# Mutating a minibinder against a Rhodobacterales aldolase

Our target was an aldolase from Rhodobacterales.

Target sequence: MTTFDEREAAFESKFAHDEKMQFIARMRRNRFMAVWASALKGETVEEAREYGKELVRTDLQNVSEDDVVEAVKGYLGDLADEAKIREKMVELLVEAKEQVMAEAEV

Starting binder sequence: MLEEERRELARLADEFVREAVRARGLEGMPARELRELISDAAFVLESFFPDQKALGPEVTPRDPEFVEDARFEVANFVAFVFR

A model of the two together, with the target as the first chain:
Amino acid sequence: MTTFDEREAAFESKFAHDEKMQFIARMRRNRFMAVWASALKGETVEEAREYGKELVRTDLQNVSEDDVVEAVKGYLGDLADEAKIREKMVELLVEAKEQVMAEAEV
Amino acid sequence: MLEEERRELARLADEFVREAVRARGLEGMPARELRELISDAAFVLESFFPDQKALGPEVTPRDPEFVEDARFEVANFVAFVFR
Repeated sequence: MTTFDEREAAFESKFAHDEKMQFIARMRRNRFMAVWASALKGETVEEAREYGKELVRTDLQNVSEDDVVEAVKGYLGDLADEAKIREKMVELLVEAKEQVMAEAEV
Repeated sequence: MLEEERRELARLADEFVREAVRARGLEGMPARELRELISDAAFVLESFFPDQKALGPEVTPRDPEFVEDARFEVANFVAFVFR
């Protein structure tokens, strides 16, 4: 008998040990951050895409999310404070992970 | 996603993983590990392509801008795997 709880536990375990899913979620979060930041500056889609590449590079060169936060602080200046930026980092990672998990069920 | 698009993404993943492996001096990895890395990179691009279409008007896997973005994405994935 396979229970509902056993299937959910299996999905959660797969995500935790699946490097490609972790990568996709983390990079999607960085791109979501770039889109959000670019929107505050009134930038084009192409400018947002290019900034997303910069944030991804920043994230991959550093161990700590603090470097991404500092990059976004510099980019936004007075448009958002550090507290707002950190709030978005958390929100967008949760959203990205939920999307990746949903995609994996297909 | 069209079958032709999926095939092209797989071709790009194969090419770009091999480029990234060479650039990192990892040519000695077992064939099984290379195949798994390529397979995983193809999955990464199958996620990446729809995200890029949502941001732009019309994108195909053969567009030069997308191809360069895909090269970057695969290189970053390989870097992530090997820290």

Every structure and binding effect described here was computed, and none was measured.

## Trial 1: F48A

We began in the binder's second helix with F48A, where Phe48 rested against the target's Arg31. Relative to the baseline, our starting design, predicted binding deteriorated sharply. No reliable binding pose emerged, but alanine was probably too small to replace the ring. We kept Phe48.

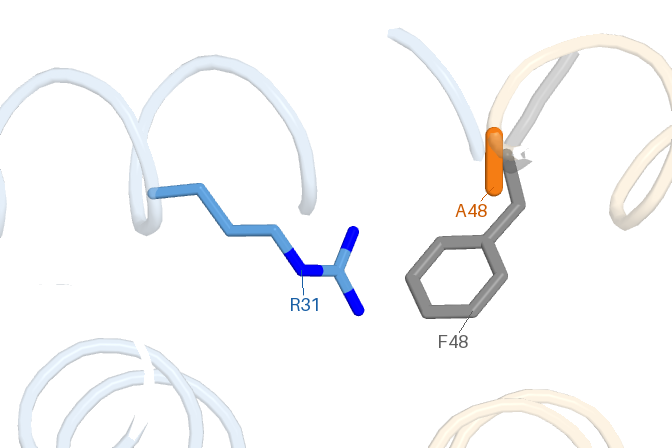
F48A, laid onto the earlier pose, with the old side chain gray, the new one orange and target Arg31 blue. In every panel, a dashed line is a polar contact in that particular model; the text goes by what most predictions agree on, which may be fewer bonds.

## Trial 2: Q52W

Further along that helix, Q52W replaced a glutamine hydrogen-bonded to target Arg49. Following this mutation, predicted binding was enhanced. Trp52 lay against Arg49, and binder Arg83 gained a salt bridge to target Glu19. A broad aromatic face plausibly suited arginine's flat, charged end. This became the baseline.

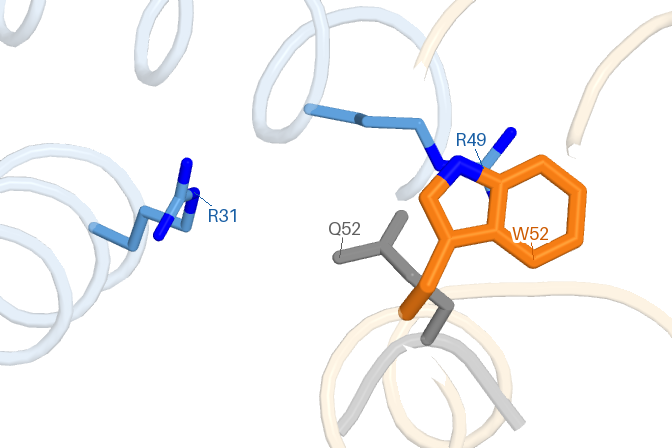
Q52W, with target Arg31 and Arg49.

## Trial 3: E73K and V81I

In helix 3, E73K changed a glutamate that touched target Phe23 and paired with Arg31, while V81I changed a valine that grazed target Glu19. Together they rendered the binder far less potent in the predictions, and it could not be placed reliably. Charge reversal beside Arg31 was a natural suspect, though this trial could not separate the mutations. We kept neither.

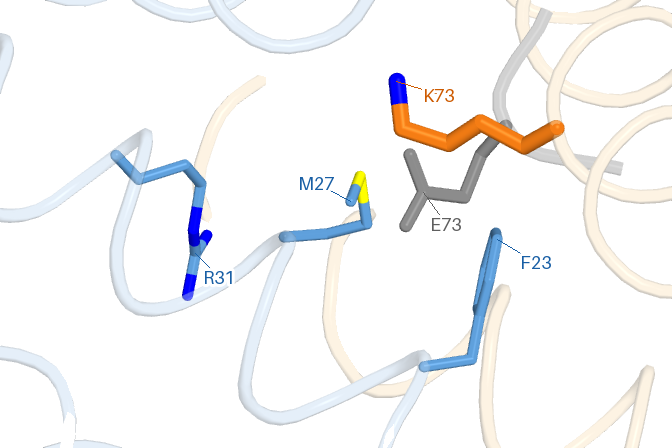
E73K, with target Phe23, Met27 and Arg31.

## Trial 4: W52Y and F80K

W52Y altered the ring on target Arg49, and F80K replaced a helix 3 ring touching target Gln22 and Phe23. Against the baseline, modelled binding fell steeply, leaving no trustworthy pose. Lysine's charge may have been unwelcome beside Phe23, but either mutation could have contributed. The baseline stood.

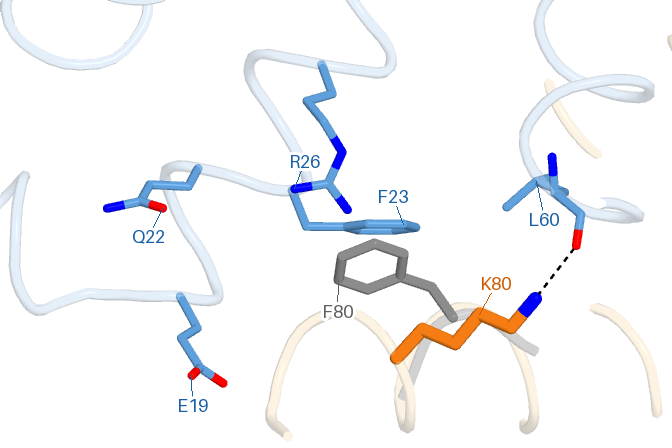
F80K, with target Glu19, Gln22, Phe23, Arg26 and Leu60.

## Trial 5: D40P

In helix 2, Asp40 leaned on target Lys20 and formed a salt bridge with it. Following D40P, predicted binding was greatly reduced, and the bound arrangement was uncertain. Proline has neither a charge nor a backbone amide hydrogen, so it may have disrupted both bridge and helix. Asp40 stayed.

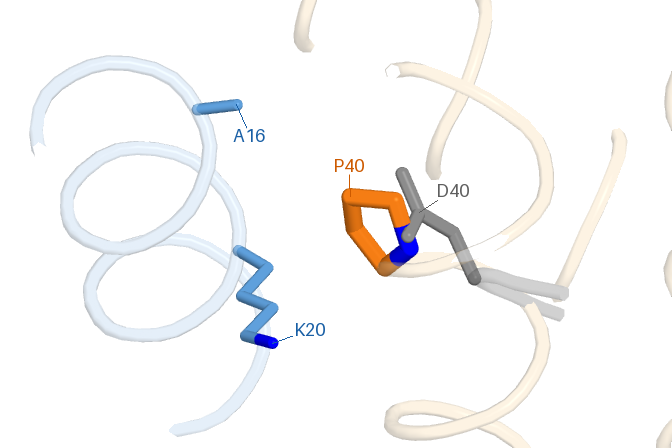
D40P, with target Ala16 and Lys20.

## Trial 6: S47Q

Ser47, also in helix 2, touched target Ile24 and hydrogen-bonded to Arg28. S47Q lowered the binder's predicted potency. Glutamine still reached Ile24 but lost the hydrogen bond, and new contacts from binder Phe43 to target Met21 and binder Leu55 to target Val45 apparently did not compensate. We retained serine.

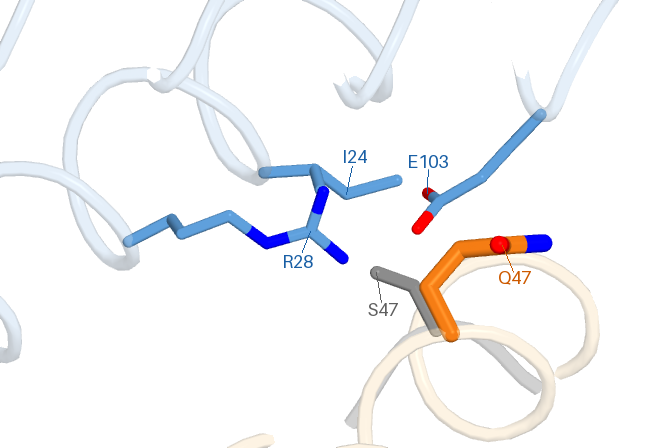
S47Q, with target Ile24, Arg28 and Glu103.

## Trial 7: P50R

P50R replaced a helix 2 proline that had no consistent contact with the target. Relative to the baseline, computed binding improved. Arg50 met target Glu103 in a salt bridge, and binder Phe43 reached Glu103 too. Binder Asp51 also settled against target Arg28 and paired with Arg31. Complementary charge, a more regular helix, or both may have helped. This became the baseline.

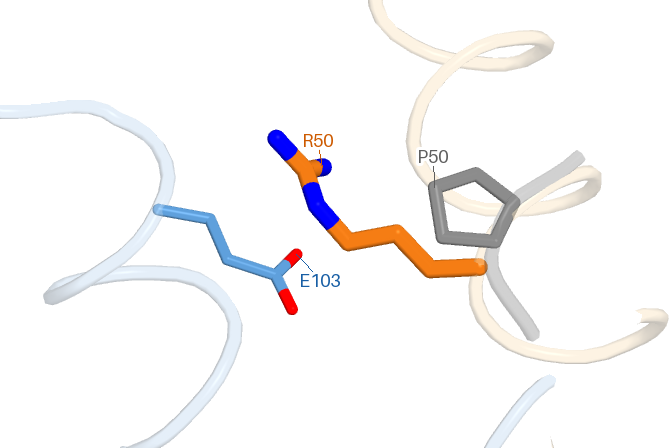
P50R, with target Glu103.

## Trial 8: E73P and F80Y

Back in helix 3, Glu73 engaged target Phe23 and Arg31, while Phe80 touched target Gln22 and Phe23. Following E73P and F80Y, predicted binding was greatly reduced. Pro73 lost the salt bridge and only brushed Phe23, whereas Tyr80 contacted target Glu19 and Phe23 and hydrogen-bonded to Gln22. A proline within the helix seemed the likelier cause, though it was not tested alone. Both were dropped.

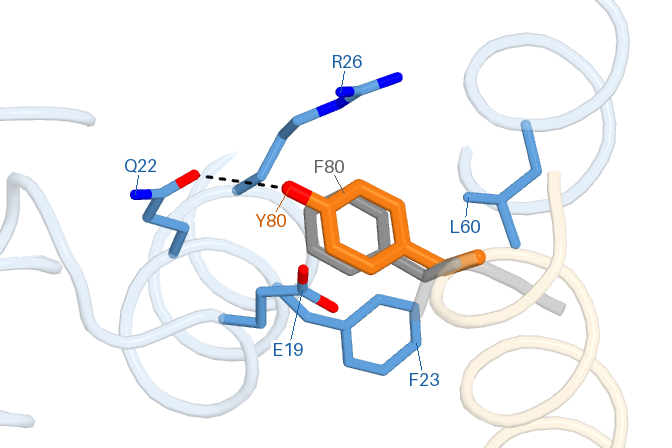
F80Y, with target Glu19, Gln22, Phe23, Arg26 and Leu60.

## Trial 9: E73D

What about keeping the charge? E73D shortened the binder side chain touching target Phe23 and Arg31 by a single carbon. It rendered the binder far less potent in the predictions. Asp73 preserved the salt bridge but left Phe23, while binder Phe43 lost target Glu103 and binder Leu55 lost target Val35. Charge alone appeared insufficient without glutamate's reach, and Glu73 stayed.

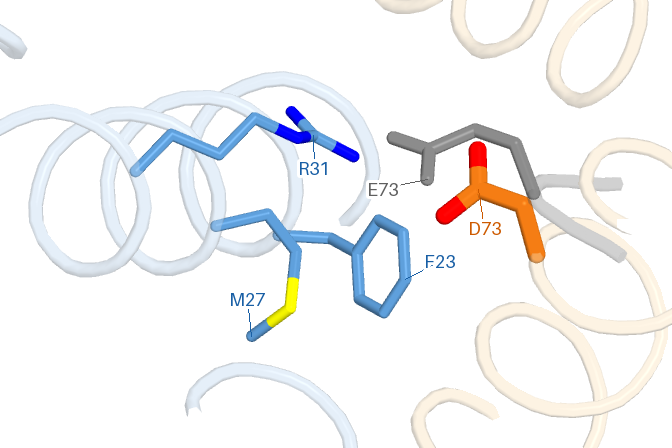
E73D, with target Phe23, Met27 and Arg31.

## Trial 10: S47W

S47W put a large ring where serine met target Ile24 and hydrogen-bonded to Arg28. Compared with the baseline, predicted binding was essentially unchanged. Trp47 spread across target Ile24, Arg28, Gln99, Val100 and Glu103, but the hydrogen bond vanished and binder Arg50 no longer rested on Glu103. The gains and losses may have cancelled. We kept Ser47.

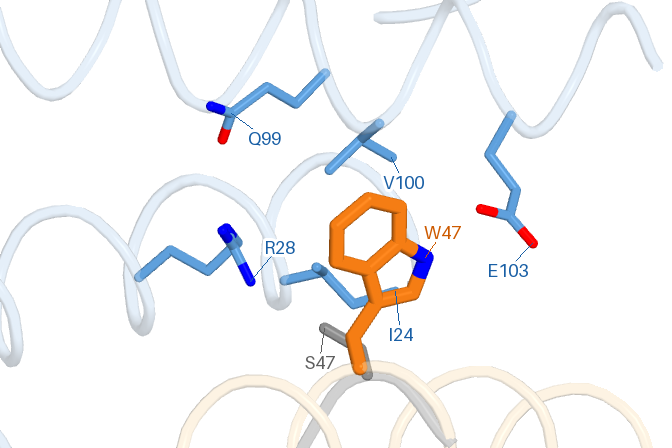
S47W, with target Ile24, Arg28, Gln99, Val100 and Glu103.

## Trial 11: D51Y

Asp51, in helix 2, formed salt bridges with target Arg28 and Arg31. Following D51Y, modelled binding was reduced. Tyrosine lay against both arginines but could not pair with their charges. Among other shifts, binder Arg50 lost its bridge to target Glu103, while binder Ser47 gained a hydrogen bond there. The target's arginines seemed to prefer an acid, and the baseline held.

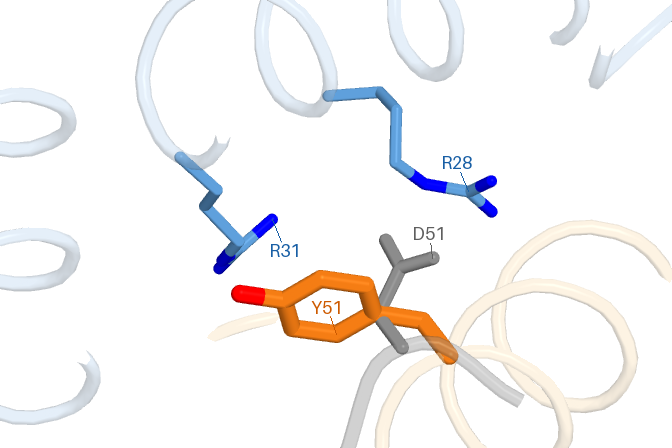
D51Y, with target Arg28 and Arg31.

## Trial 12: D51E and G56F

D51E lengthened that acid beside target Arg28 and Arg31, and G56F replaced a loop glycine that skimmed target Val45 and Arg49. The pair raised the binder's predicted potency. Glu51 kept both bridges, and Phe56 lay on Arg49. Binder Asp69 also paired with Arg49 and binder Phe80 reached target Leu60, although binder Phe43 and Leu55 lost contacts. Better coverage of Arg49 may have helped, but neither mutation could take sole credit. Both entered the baseline.

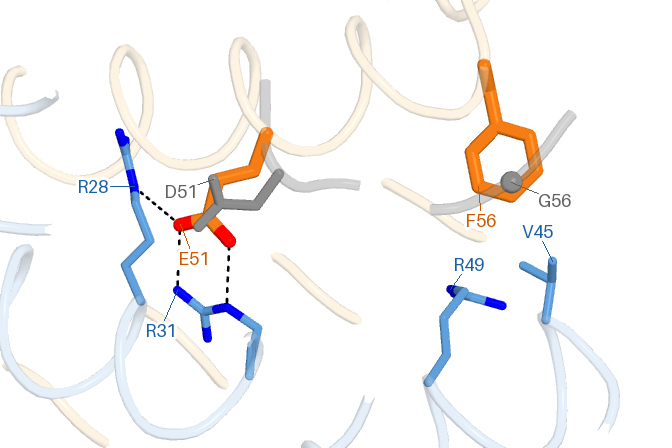
D51E and G56F, with target Arg28, Arg31, Val45 and Arg49.

## Trial 13: R50K and F80V

R50K changed the residue resting on target Glu103, and F80V shrank the one on target Phe23 and Leu60. Relative to the baseline, expected binding stayed about level. Lys50 still touched Glu103, while Val80 kept only Phe23. Binder Glu51 settled against target Arg31, and binder Phe56 left target Arg49. Preserving positive charge and hydrophobic character, respectively, may have sufficed. Neither mutation was carried forward.

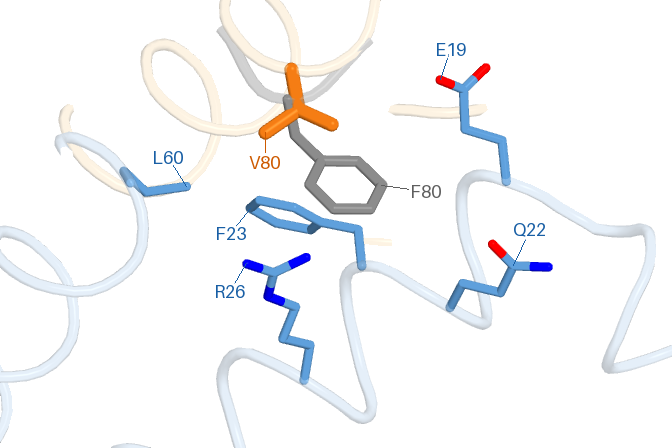
F80V, with target Glu19, Gln22, Phe23, Arg26 and Leu60.

## Trial 14: N76D

Asn76, in helix 3, sat against target Phe23 and Leu60. Following N76D, predicted binding was practically unaltered. Aspartate made the same contacts, suggesting that shape mattered more here than the choice between amide and acid. We stayed with asparagine.

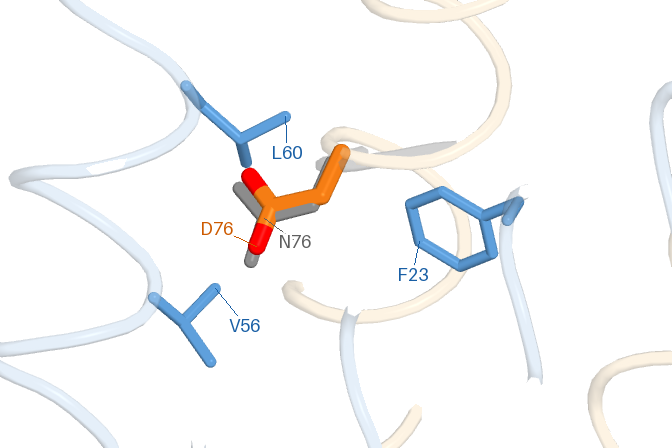
N76D, with target Phe23, Val56 and Leu60.

## Trial 15: F48V and F56M

F48V and F56M replaced the rings on target Arg31 and Arg49, respectively. They left the binder far less potent in the predictions. Val48 scarcely reached Arg31 and Met56 found no lasting partner, although binder Phe72 now touched target Lys53, Val56 and Arg57. Losing aromatic cover on the arginines was a plausible cause, echoing F48A, but each mutation's share was unknown. Both rings stayed.

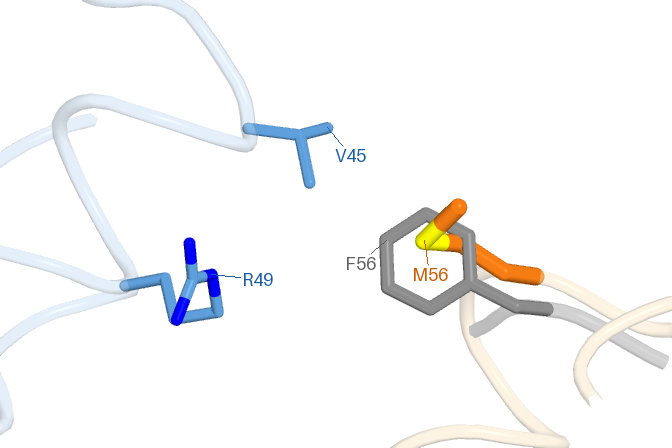
F56M, with target Val45 and Arg49.

## Trial 16: W52F

W52F trimmed the helix 2 ring lying on target Arg49. Against the baseline, computed binding remained much the same. Phe52 only grazed Arg49, while binder Ser47 hydrogen-bonded to target Glu103 and binder Glu51 leaned on target Arg31. With binder Phe56 also covering Arg49, the larger ring may have been dispensable. The baseline kept Trp52.

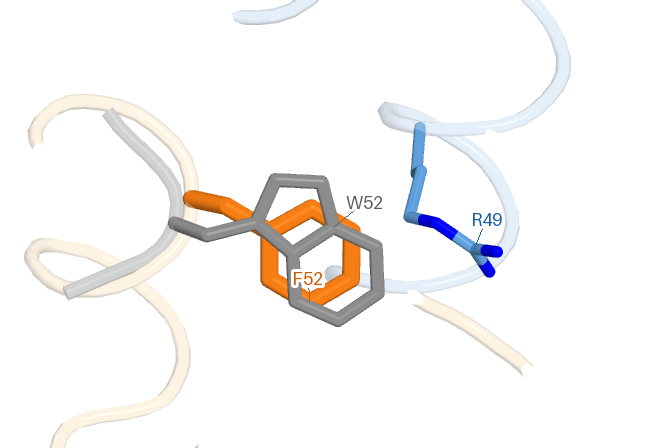
W52F, with target Arg49.

## Trial 17: E73K

Here E73K came on its own, replacing the glutamate that engaged target Phe23 and Arg31. Following this mutation, predicted binding was greatly reduced. Lys73 made no salt bridge and only brushed target Phe23 and Val56. Among wider changes, binder Phe48 shifted from target Arg31 to Phe23 and Met27, and binder Arg50 and Trp52 lost their partners. Charge reversal apparently unsettled the surrounding interface, and we kept glutamate.

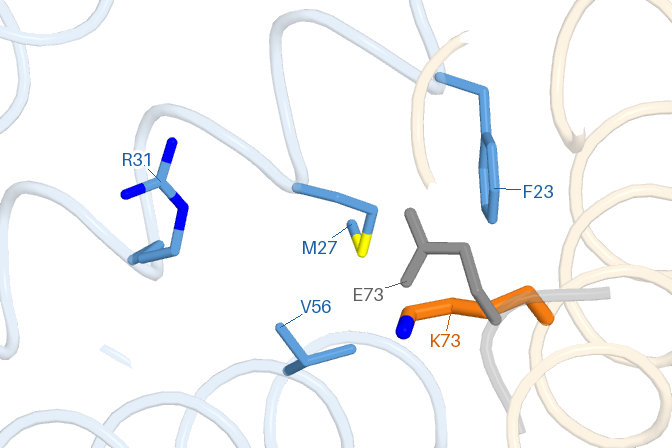
E73K, with target Phe23, Met27, Arg31 and Val56.

## Trial 18: E73F

E73F exchanged that same glutamate, beside target Phe23 and Arg31, for an aromatic ring. It sharply lowered the binder's predicted potency. Phe73 touched target Phe23 and Met27, but the salt bridge was gone, and binder Phe56 left target Arg49. Hydrophobic contact alone seemed insufficient, just as charge alone had with aspartate. The baseline stood.

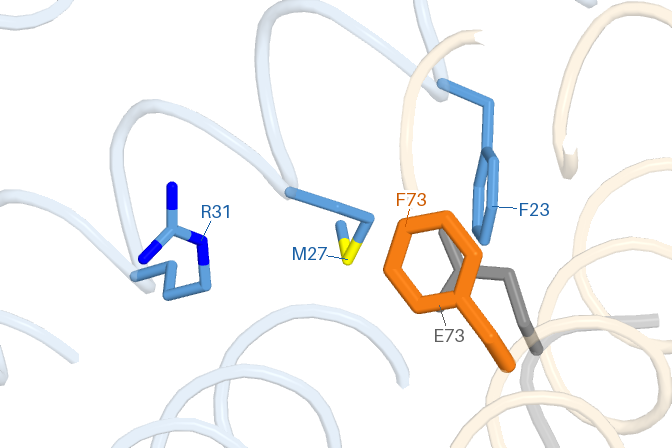
E73F, with target Phe23, Met27 and Arg31.

## Trial 19: D40E and V44F

In helix 2, D40E lengthened the acid paired with target Lys20, and V44F enlarged the residue on target Phe23 and Ile24. Relative to the baseline, predicted binding hardly moved. Glu40 kept the bridge, while Phe44 retained only Ile24. Among other rearrangements, binder Phe43 traded target Lys20 for Val100 and Glu103, and binder Glu73 lost Phe23. New contacts may have offset the losses. Neither mutation was kept.

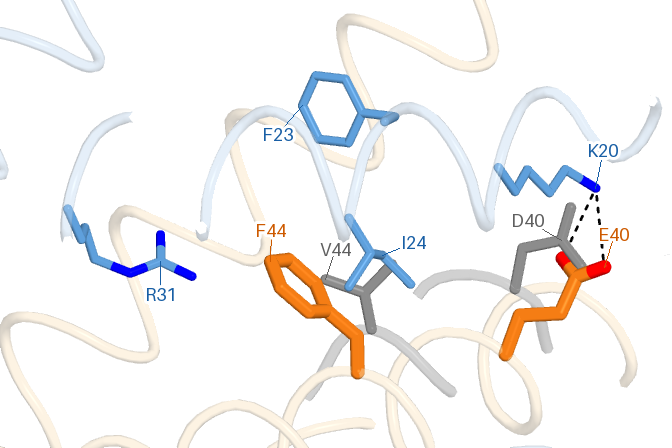
D40E and V44F, with target Lys20, Phe23, Ile24 and Arg31.

## What the predictions favored

The best design came from trial 12. It carried P50R, D51E, Q52W and G56F, and was predicted to bind far better than the start, with a confidently modelled interface.

Final binder sequence: MLEEERRELARLADEFVREAVRARGLEGMPARELRELISDAAFVLESFFREWKALFPEVTPRDPEFVEDARFEVANFVAFVFR

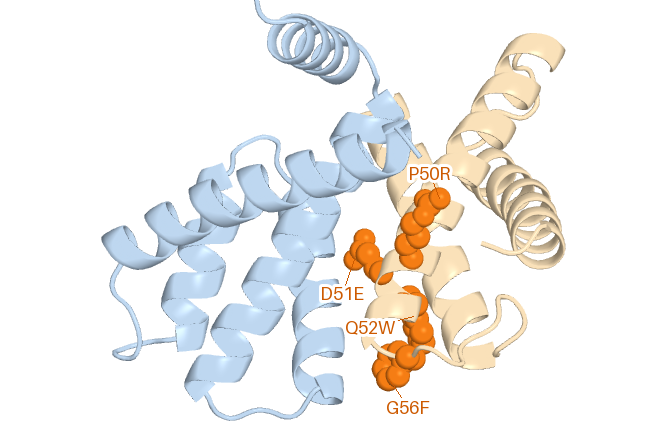
The final complex, with the target pale blue, the binder pale orange and side chains that differ from the start as orange spheres.

So what did this target want? The predictions favored meeting its arginines with both acids and aromatic rings. Binder Glu51 paired with target Arg28 and Arg31, and binder Phe48 covered Arg31. Binder Trp52 and Phe56 lay on target Arg49, while binder Asp69 bridged to target Arg49 and Lys53. Binder position 73 appeared especially demanding, since no tested substitute matched glutamate's combination of charge and reach.

Around these, the favored binder offered an acid at position 40 for target Lys20 and a positive side chain at 50 for target Glu103. Its Phe43, Val44, Asn76, Phe77 and Phe80 covered the target's hydrophobic Phe23, Ile24 and Leu60, with some latitude at binder positions 44, 76 and 80.

The predictions argued against proline in the binder's contact helices, shrinking Phe48, putting glutamine at 47, removing the acid at 51, and replacing Glu73, even with aspartate.